The target is the pyrophosphatase PpaX.

Target sequence: MNRAALFDVDGTLADTNHLHVVCWWEALRQAGHDVAMHDIHRAIGLPGEDLLAHLLGDDRDTSEDDGLSAAHTTLYGTYFDRLPPLASAAGLLRELDRRGWRVVLVTSARGDELDALRRAVDADDAITATASSDDVDKGKPAPDPVRHALDLADAPARGAVLVGDTVWDMQAGSRADVACVGLLCGGIPRRDLEGAGARAVYRHPADLLAHLDTSPFAGHTA

Starting minibinder sequence: MREVYEAVKKDPELGLKEAELVSESEHMIIFKLRTEDSDITVTLGRAEIKGKPLYNLDIYEKLR

The two are predicted to dock like this:
């Protein structure tokens, strides 16, 4: 049975959540929306349209959505050449690859943003595949991206572990019947990650790497 | 915005050793310029929200 290690990227392998927060905050502010950064942070991880619906409501002026998303992308492009990895993110992926896990990224990022994230994480040699938003109709918290990642890994849900930093990750993995690990480094409290389905919670990639032998990854011997 | 990159790339007074187009979309262009001493990343963007423009220009230099 093949084993899959499924990884979110923003807030999980790259320390980028707050860059997104500031870029959305500025885009929203220029359109006249006074949205607290705390609320924006809690919405990071949702696809852009779902993020806007979450923050502004279903009854918002949806004719603004494309402009707001473009403004966010324009501002976020400032950082493409200097996205910071989380410490030991590359080492974690390489160690799982060495242990025989098929590593698959599960991300809403695509195109040049995905390329920038992959450069920042710098572990392409250990990554089997990427399940990007281009490949599915529904984003997290729907299970669709996780199921697609399982297909790319040729692995069953029971042979996989999903690592993420948001409640959206935990919900998507749980809905796909995949064991979920939460990381605190994205800024979501332990209680919320556990309530959304995290089986175990670690501080960041280095912490998970140091404790792999007692983690959900230890329950899946080759 | 590609015209800016092409003009910068061809300017002999900038002393460029190399120029590379990193990203191009409807709303954004990112390019890198290599000089004798540094790598320069330029981000140039424009978006529009209900007829109101947003512009982004960022120039980030990393010395070698």
């Amino acid at each position: 049975m093949n084993r899959a290690a499924l990884f979110d990227v923003d807030g999980t392998l790259a320390d980028t959540n707050h860059l997104h927060v500031v870029c959305w905050w500025e885009a929203l502010r220029q359109a006249g929306h006074d949205v607290a950064m705390h609320d924006i942070h809690r919405a990071i991880g949702l696809p852009g349209e779902d993020l806007l619906a979450h923050l502004l409501g279903d009854d918002r002026d949806t004719s603004e959505d494309d402009g707001l998303s473009a403004a966010h992308t324009t501002l976020y492009g400032t950082y493409f050449d200097r996205l910071p990895p989380l410490a030991s993110a590359a080492g974690l992926l390489r160690e799982l690859d060495r242990r025989g896990w098929r590593v698959v990224l599960v991300t809403s990022a695509r195109g040049d943003e995905l390329d920038a994230l992959r450069r920042a994480v710098d572990a392409d040699d250990a990554i089997t595949a990427t399940a990007s938003s281009d490949d599915v109709d529904k984003g997290k918290p729907a299970p669709d991206p996780v199921r697609h990642a399982l297909d790319l890994a040729d692995a069953p849900a029971r042979g996989a572990v999903l690592v993420g930093d948001t409640v959206w990750d935990m919900q998507a993995g749980s809905r796909a019947d995949v064991a979920c690990v939460g990381l605190l480094c994205g800024g979501i409290p332990r209680r919320d990650l556990e309530g959304a389905g995290a089986r175990a919670v670690y501080r960041h990639p280095a912490d998970l790497l140091a404790h792999l032998d007692t983690s959900p990854f230890a329950g899946h011997t080759a | 915005m590609r015209e800016v990159y092409e003009a910068v790339k061809k300017d002999p007074e900038l002393g460029l050793k190399e120029a590379e187009l990193v990203s191009e979309s409807e709303h954004m262009i990112i390019f890198k310029l290599r000089t004798e001493d540094s790598d320069i990343t330029v981000t140039l963007g424009r978006a529009e929200i209900k007829g109101k423009p947003l512009y982004n220009l960022d120039i980030y230099e990393k010395l070698r």

Every structure and binding outcome described here is a computational prediction, not a measurement.

## Trial 1: positions 53 and 60

The binder is mutated from P to R at position 53 and from Y to P at position 60, and the predicted effect is negative. In the parent sequence, loop residue P53 makes no consistent contact, while Y60 in strand 4 rests against target R82. The variant cannot be docked reliably. Proline removes the aromatic ring and a backbone hydrogen-bond donor, which may disturb the strand, although either mutation could be responsible. Neither is kept.

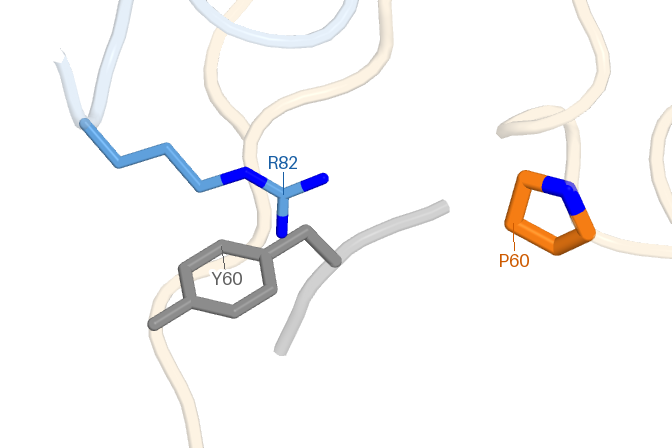
Y to P at position 60 near target R82, with the variant overlaid on the parent's pose (old side chain gray, new side chain orange, target residues blue). Each close-up shows one of several predicted models, with close polar atoms joined by dashes; the text goes by what most predictions agree on, which may be fewer bonds.

## Trial 2: positions 48 and 52

Changing E to D at position 48 and K to Q at position 52 is predicted to be neutral. Before and after, these loop positions only graze target G67 and Q30, respectively, which may explain the tolerance. Binder K50 and N56 gain contact with target D61 and T74, respectively, to no net benefit. The parent sequence stands.

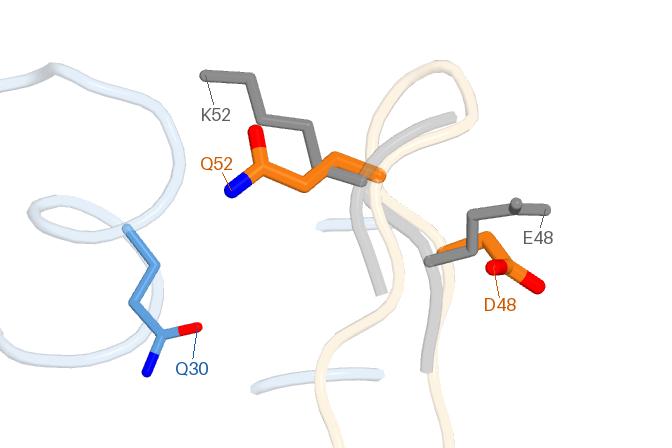
E to D at position 48 and K to Q at position 52, with target Q30.

## Trial 3: position 47

A to P at position 47 is predicted to weaken binding. The original alanine lies in a loop, against target helix residues A70 and A71. Proline is also compact and nonpolar but restricts the backbone. The variant has no dependable placement, so its contacts cannot explain the result. A47 is retained.

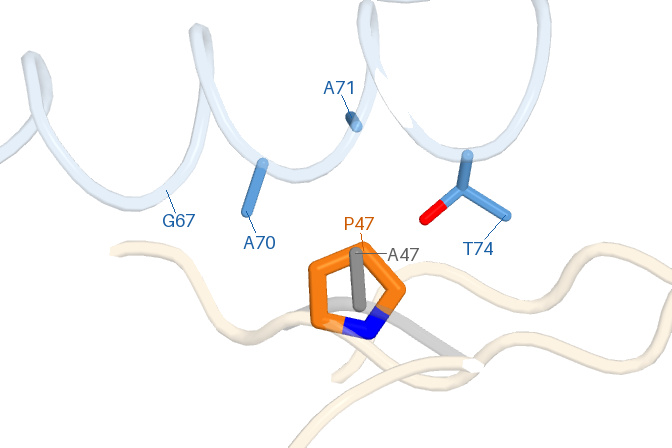
A to P at position 47, with target G67, A70, A71 and T74.

## Trial 4: positions 22 and 27

With V to W at position 22 and H to N at position 27, predicted affinity is higher. V22 in strand 1 has no lasting contact, whereas the much larger tryptophan reaches target R119. In the loop, H27 lies against target A70, but N27 only brushes A70 and T74. Binder I30 also loses contact with target G77. An indole ring is a good partner for arginine, making W22 the plausible source of the gain, though the mutations are not tested separately. Both enter the parent sequence.

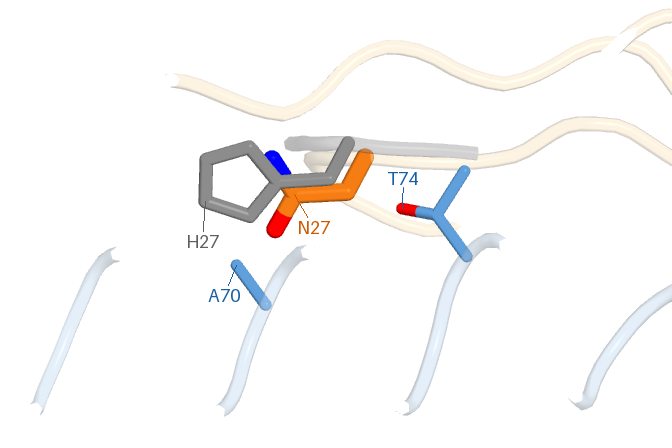
H to N at position 27, with target A70 and T74.

## Trial 5: position 47

A to P at position 47, now in the background of W22 and N27, is predicted to destabilize the complex. Alanine still contacts target A70 and A71, and the proline variant again yields no trustworthy binding geometry from which to read a cause. The mutation is discarded.

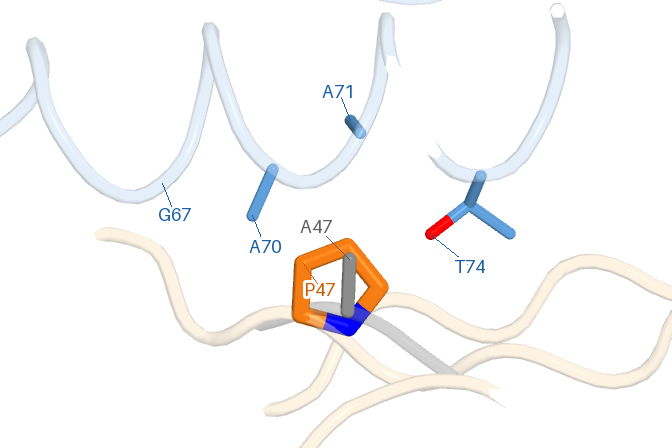
A to P at position 47, beside target G67, A70, A71 and T74.

## Trial 6: positions 22 and 60

W to V at position 22, together with Y to E at position 60, is predicted to be strongly deleterious. Both rings that lie against target arginines are removed, W22 at R119 and Y60 at R82. Glutamate could in principle pair with R82, but the variant finds no well-defined position on the target. The starting design docks with V22, so that reversion alone seems an incomplete explanation. The parent sequence is unchanged.

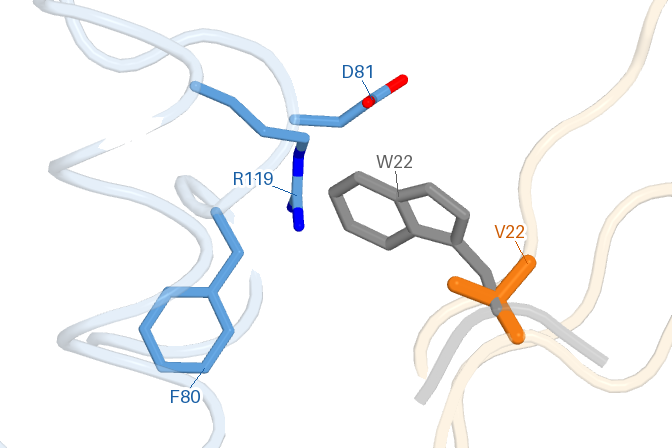
W to V at position 22, with target F80, D81 and R119.

## Trial 7: positions 50 and 60

For K to F at position 50 and Y to W at position 60, the predicted effect is strongly negative. Loop residue K50 forms a salt bridge with target D61 and lies against E64, an acidic patch whose charge phenylalanine cannot complement. Tryptophan keeps a ring at position 60 but may be too bulky for the site beside target R82. The variant's placement is uncertain, leaving the two effects unresolved, and both mutations are dropped.

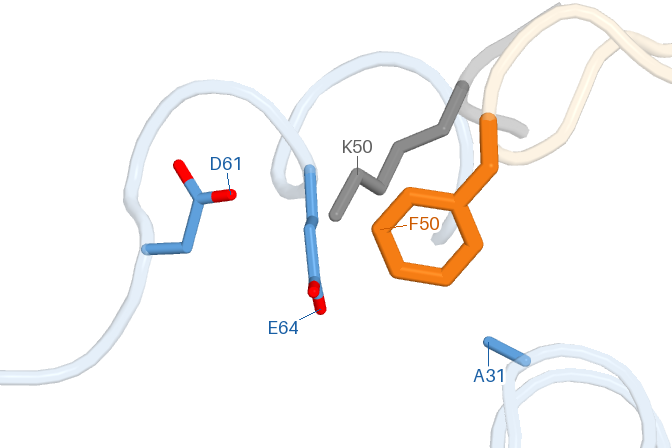
K to F at position 50, with target A31, D61 and E64.

## Trial 8: position 56

Predicted affinity is much lower after N to G at position 56. From strand 4, N56 hydrogen-bonds to target T78 and the backbone of T74, and also contacts L75. No convincing complex emerges with glycine. Deleting the side chain probably leaves a gap against the target helix, and glycine's flexibility may loosen the strand. N56 stays.

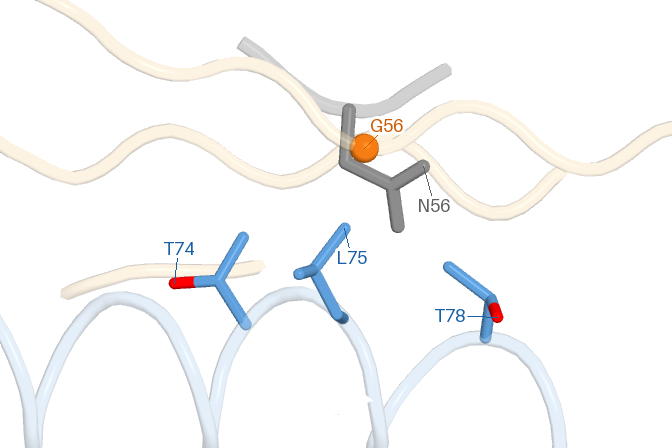
N to G at position 56, with target T74, L75 and T78.

## Trial 9: position 54

L to T at position 54 is predicted to be deleterious. The loop leucine sits against target Q30 and L75, while the threonine variant cannot be positioned with confidence. Being shorter and more polar, threonine is probably less able to cover this partly hydrophobic surface. The parent sequence keeps L54.

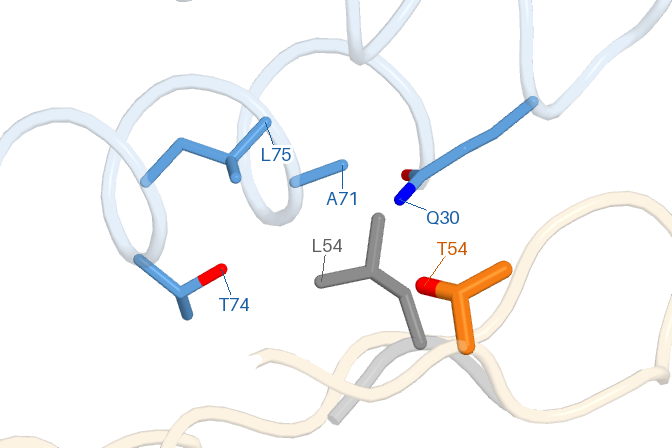
L to T at position 54, with target Q30, A71, T74 and L75.

## Trial 10: position 58

D to K at position 58 leaves predicted affinity essentially unchanged. This strand 4 position keeps its contact with target T78 but gives up a salt bridge to R82. Elsewhere, binder K50 switches its salt bridge from target D61 to E64 and hydrogen-bonds to the backbone of A31. Binder I30 regains target G77, while M28 and I49 lose target F80 and L68, respectively. The R82 salt bridge appears dispensable, or else these shifts offset its loss. The mutation is not adopted.

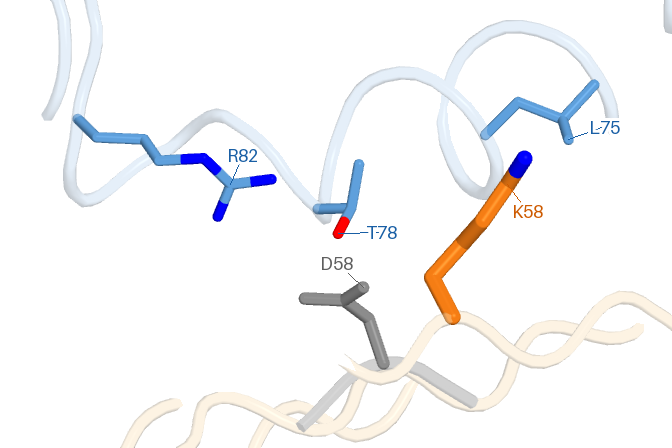
D to K at position 58, with target L75, T78 and R82.

## Trial 11: positions 23 and 56

S to V at position 23 and N to V at position 56 are together predicted to strengthen binding greatly. In strand 1, the hydrogen bond from S23 to target D112 gives way to side-chain packing with the same residue. V56 gives up the hydrogen bonds to target T74 and T78 and nestles against T74 and L75. Nearby, binder I49 exchanges target G67 and L68 for Q30, and K50 leaves target D61 to contact A31 and hydrogen-bond to its backbone.

Valine favors β-strands and, unlike glycine, offers a nonpolar surface to the target helix. These properties may outweigh the lost hydrogen bonds, though the share of each mutation is unknown. Both are carried forward.

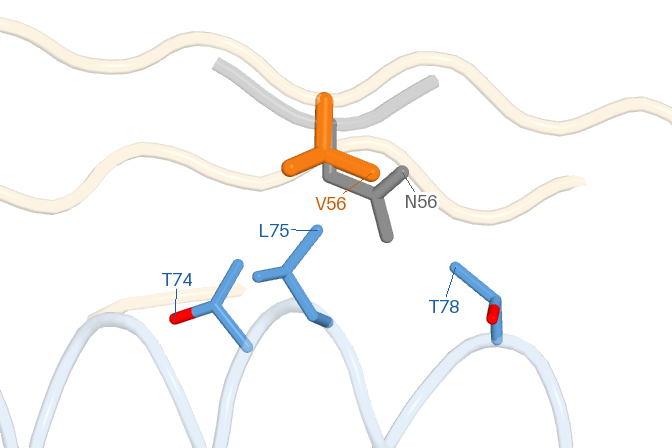
N to V at position 56, with target T74, L75 and T78.

## Trial 12: positions 32 and 41

Mutating K to R at position 32 and T to I at position 41 is predicted to destabilize the complex. In the parent sequence, target D81 accepts a salt bridge from K32 in strand 2 and a hydrogen bond from T41 in strand 3. R32 keeps the charge but makes no persistent contact, and I41, lacking a hydroxyl, only skims D81. Binder W22 also loses target F80 and R119.

A new hydrogen bond from binder Y60 to D81, and contacts from L54 to target A71 and L75, do not compensate. The loss of D81's original partners is a likely cause. Neither mutation is kept.

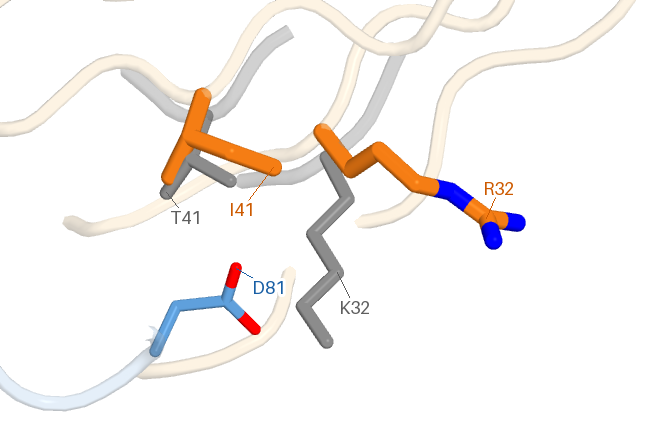
K to R at position 32 and T to I at position 41, with target D81.

## Trial 13: positions 28 and 48

The predicted effect of M to I at position 28 and E to L at position 48 is negative. M28 in strand 2 lies over target G77 and F80, whereas I28 contacts T74 and G77. Position 48 remains at the fringe of target G67, and binder L54 gains target A71 and L75. Branched isoleucine may fit less well than flexible methionine, or L48 may leave a hydrophobic group exposed; the contacts do not settle this. The parent sequence is retained.

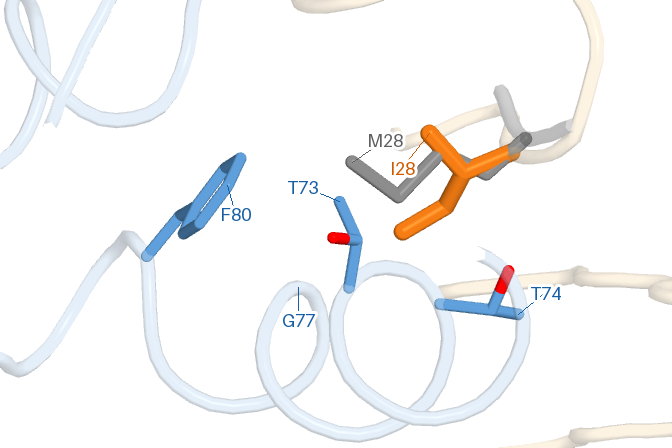
M to I at position 28, with target T73, T74, G77 and F80.

## Trial 14: position 30

Predicted affinity is lower with I to E at position 30. From strand 2, isoleucine covers target G77 and F80. Glutamate loses this nonpolar contact and brings a negative charge close to target D81, so repulsion probably adds to the cost. Binder W22, L54 and V56 also lose target F80, Q30 and L75, respectively. I30 remains.

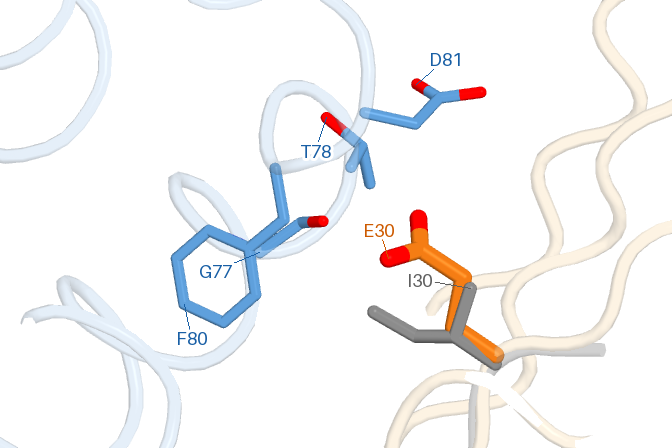
I to E at position 30, with target G77, T78, F80 and D81.

## Trial 15: position 47

A to P at position 47, in a parent sequence that now includes V23 and V56, is predicted to be beneficial. Proline preserves alanine's contacts with target A70 and A71 and extends to T74, while binder M28 loses target F80. The opposite outcome in trials 3 and 5 suggests a dependence on background: the valines may establish a binding geometry in which the ring fits and the stiffer loop helps. P47 joins the parent sequence.

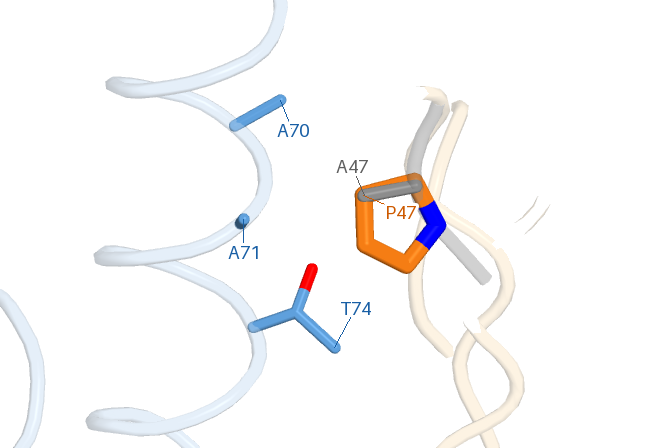
A to P at position 47, with target A70, A71 and T74.

## Trial 16: positions 8 and 63

V to T at position 8 with L to K at position 63 is predicted to weaken binding severely. Neither V8 in helix 1 nor L63 in strand 4 consistently touches the target, and the variant cannot be placed reliably. Interface contacts therefore offer no explanation. Making these hydrophobic positions polar may disturb the binder's own fold. Both mutations are rejected.

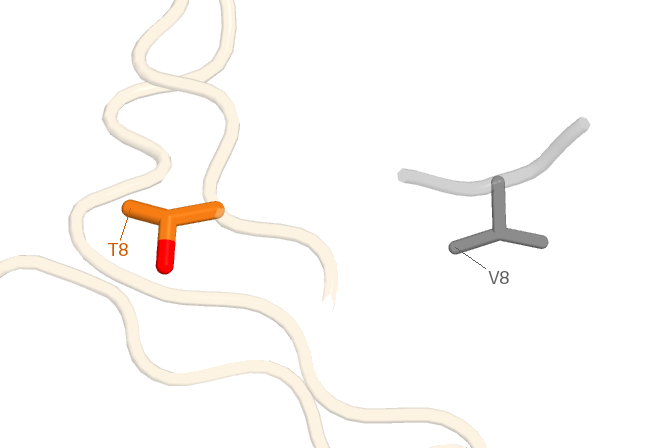
V to T at position 8, with the variant overlaid on the parent's pose and no target residue close enough to show.

## Trial 17: positions 8 and 62

Combining V to T at position 8 with K to R at position 62 is predicted to be highly deleterious. Like V8, K62 in strand 4 has no regular target partner, and the variant's docking is unresolved. T8 is shared with trial 16 and the accompanying change here is conservative, so suspicion falls on a structural role for V8, although it is never mutated alone. The parent sequence is kept.

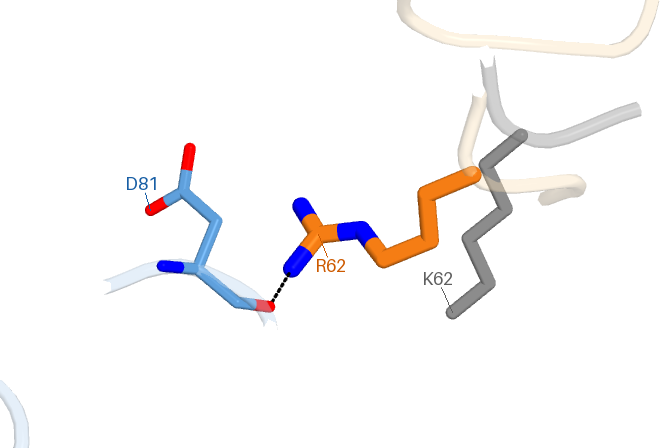
K to R at position 62, with target D81.

## Final design

The best design comes from trial 15 and differs from the start by W22, V23, N27, P47 and V56. Its interface is modelled with confidence, and its predicted affinity is much higher than that of the starting design.

Final sequence: MREVYEAVKKDPELGLKEAELWVESENMIIFKLRTEDSDITVTLGRPEIKGKPLYVLDIYEKLR

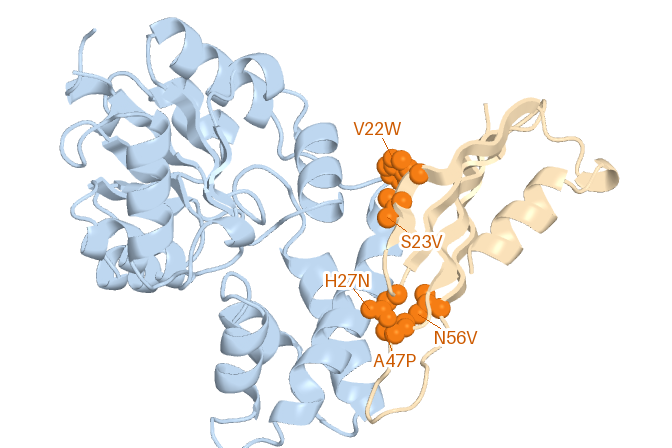
The final complex, with the target in pale blue, the binder in pale orange and side chains that differ from the start as orange spheres.

## What the target favors

The predictions favor nonpolar side chains along the target helix that runs from A70 to F80. Binder P47 covers target A70, A71 and T74; V56 meets T74 and L75; M28 meets T74 and G77; and I30 covers G77 and F80. Proline at position 47 is favored only with V23 and V56 present. Binder I49 adds contact with target A31 and A71, L54 with Q30, and T43 and D58 with T78.

Around this surface, the favored designs place aromatic rings against target arginines, W22 at R119 (also reaching F80 and D81) and Y60 at R82, with V23 against target D112. They keep polar partners for other acidic residues: binder K32 and T41 for target D81, and K50 for E64. Support for these choices comes from paired mutations, so individual contributions remain uncertain.

Single mutations argue against a negative charge at binder position 30, glycine at 56 and a short polar residue at 54. Paired mutations advise caution in replacing M28, K50, Y60 or the partners of target D81, and in making V8 polar even though it lies outside the interface. Charge reversal at position 58 and mild changes at 48 and 52 are predicted to be tolerated but bring no gain.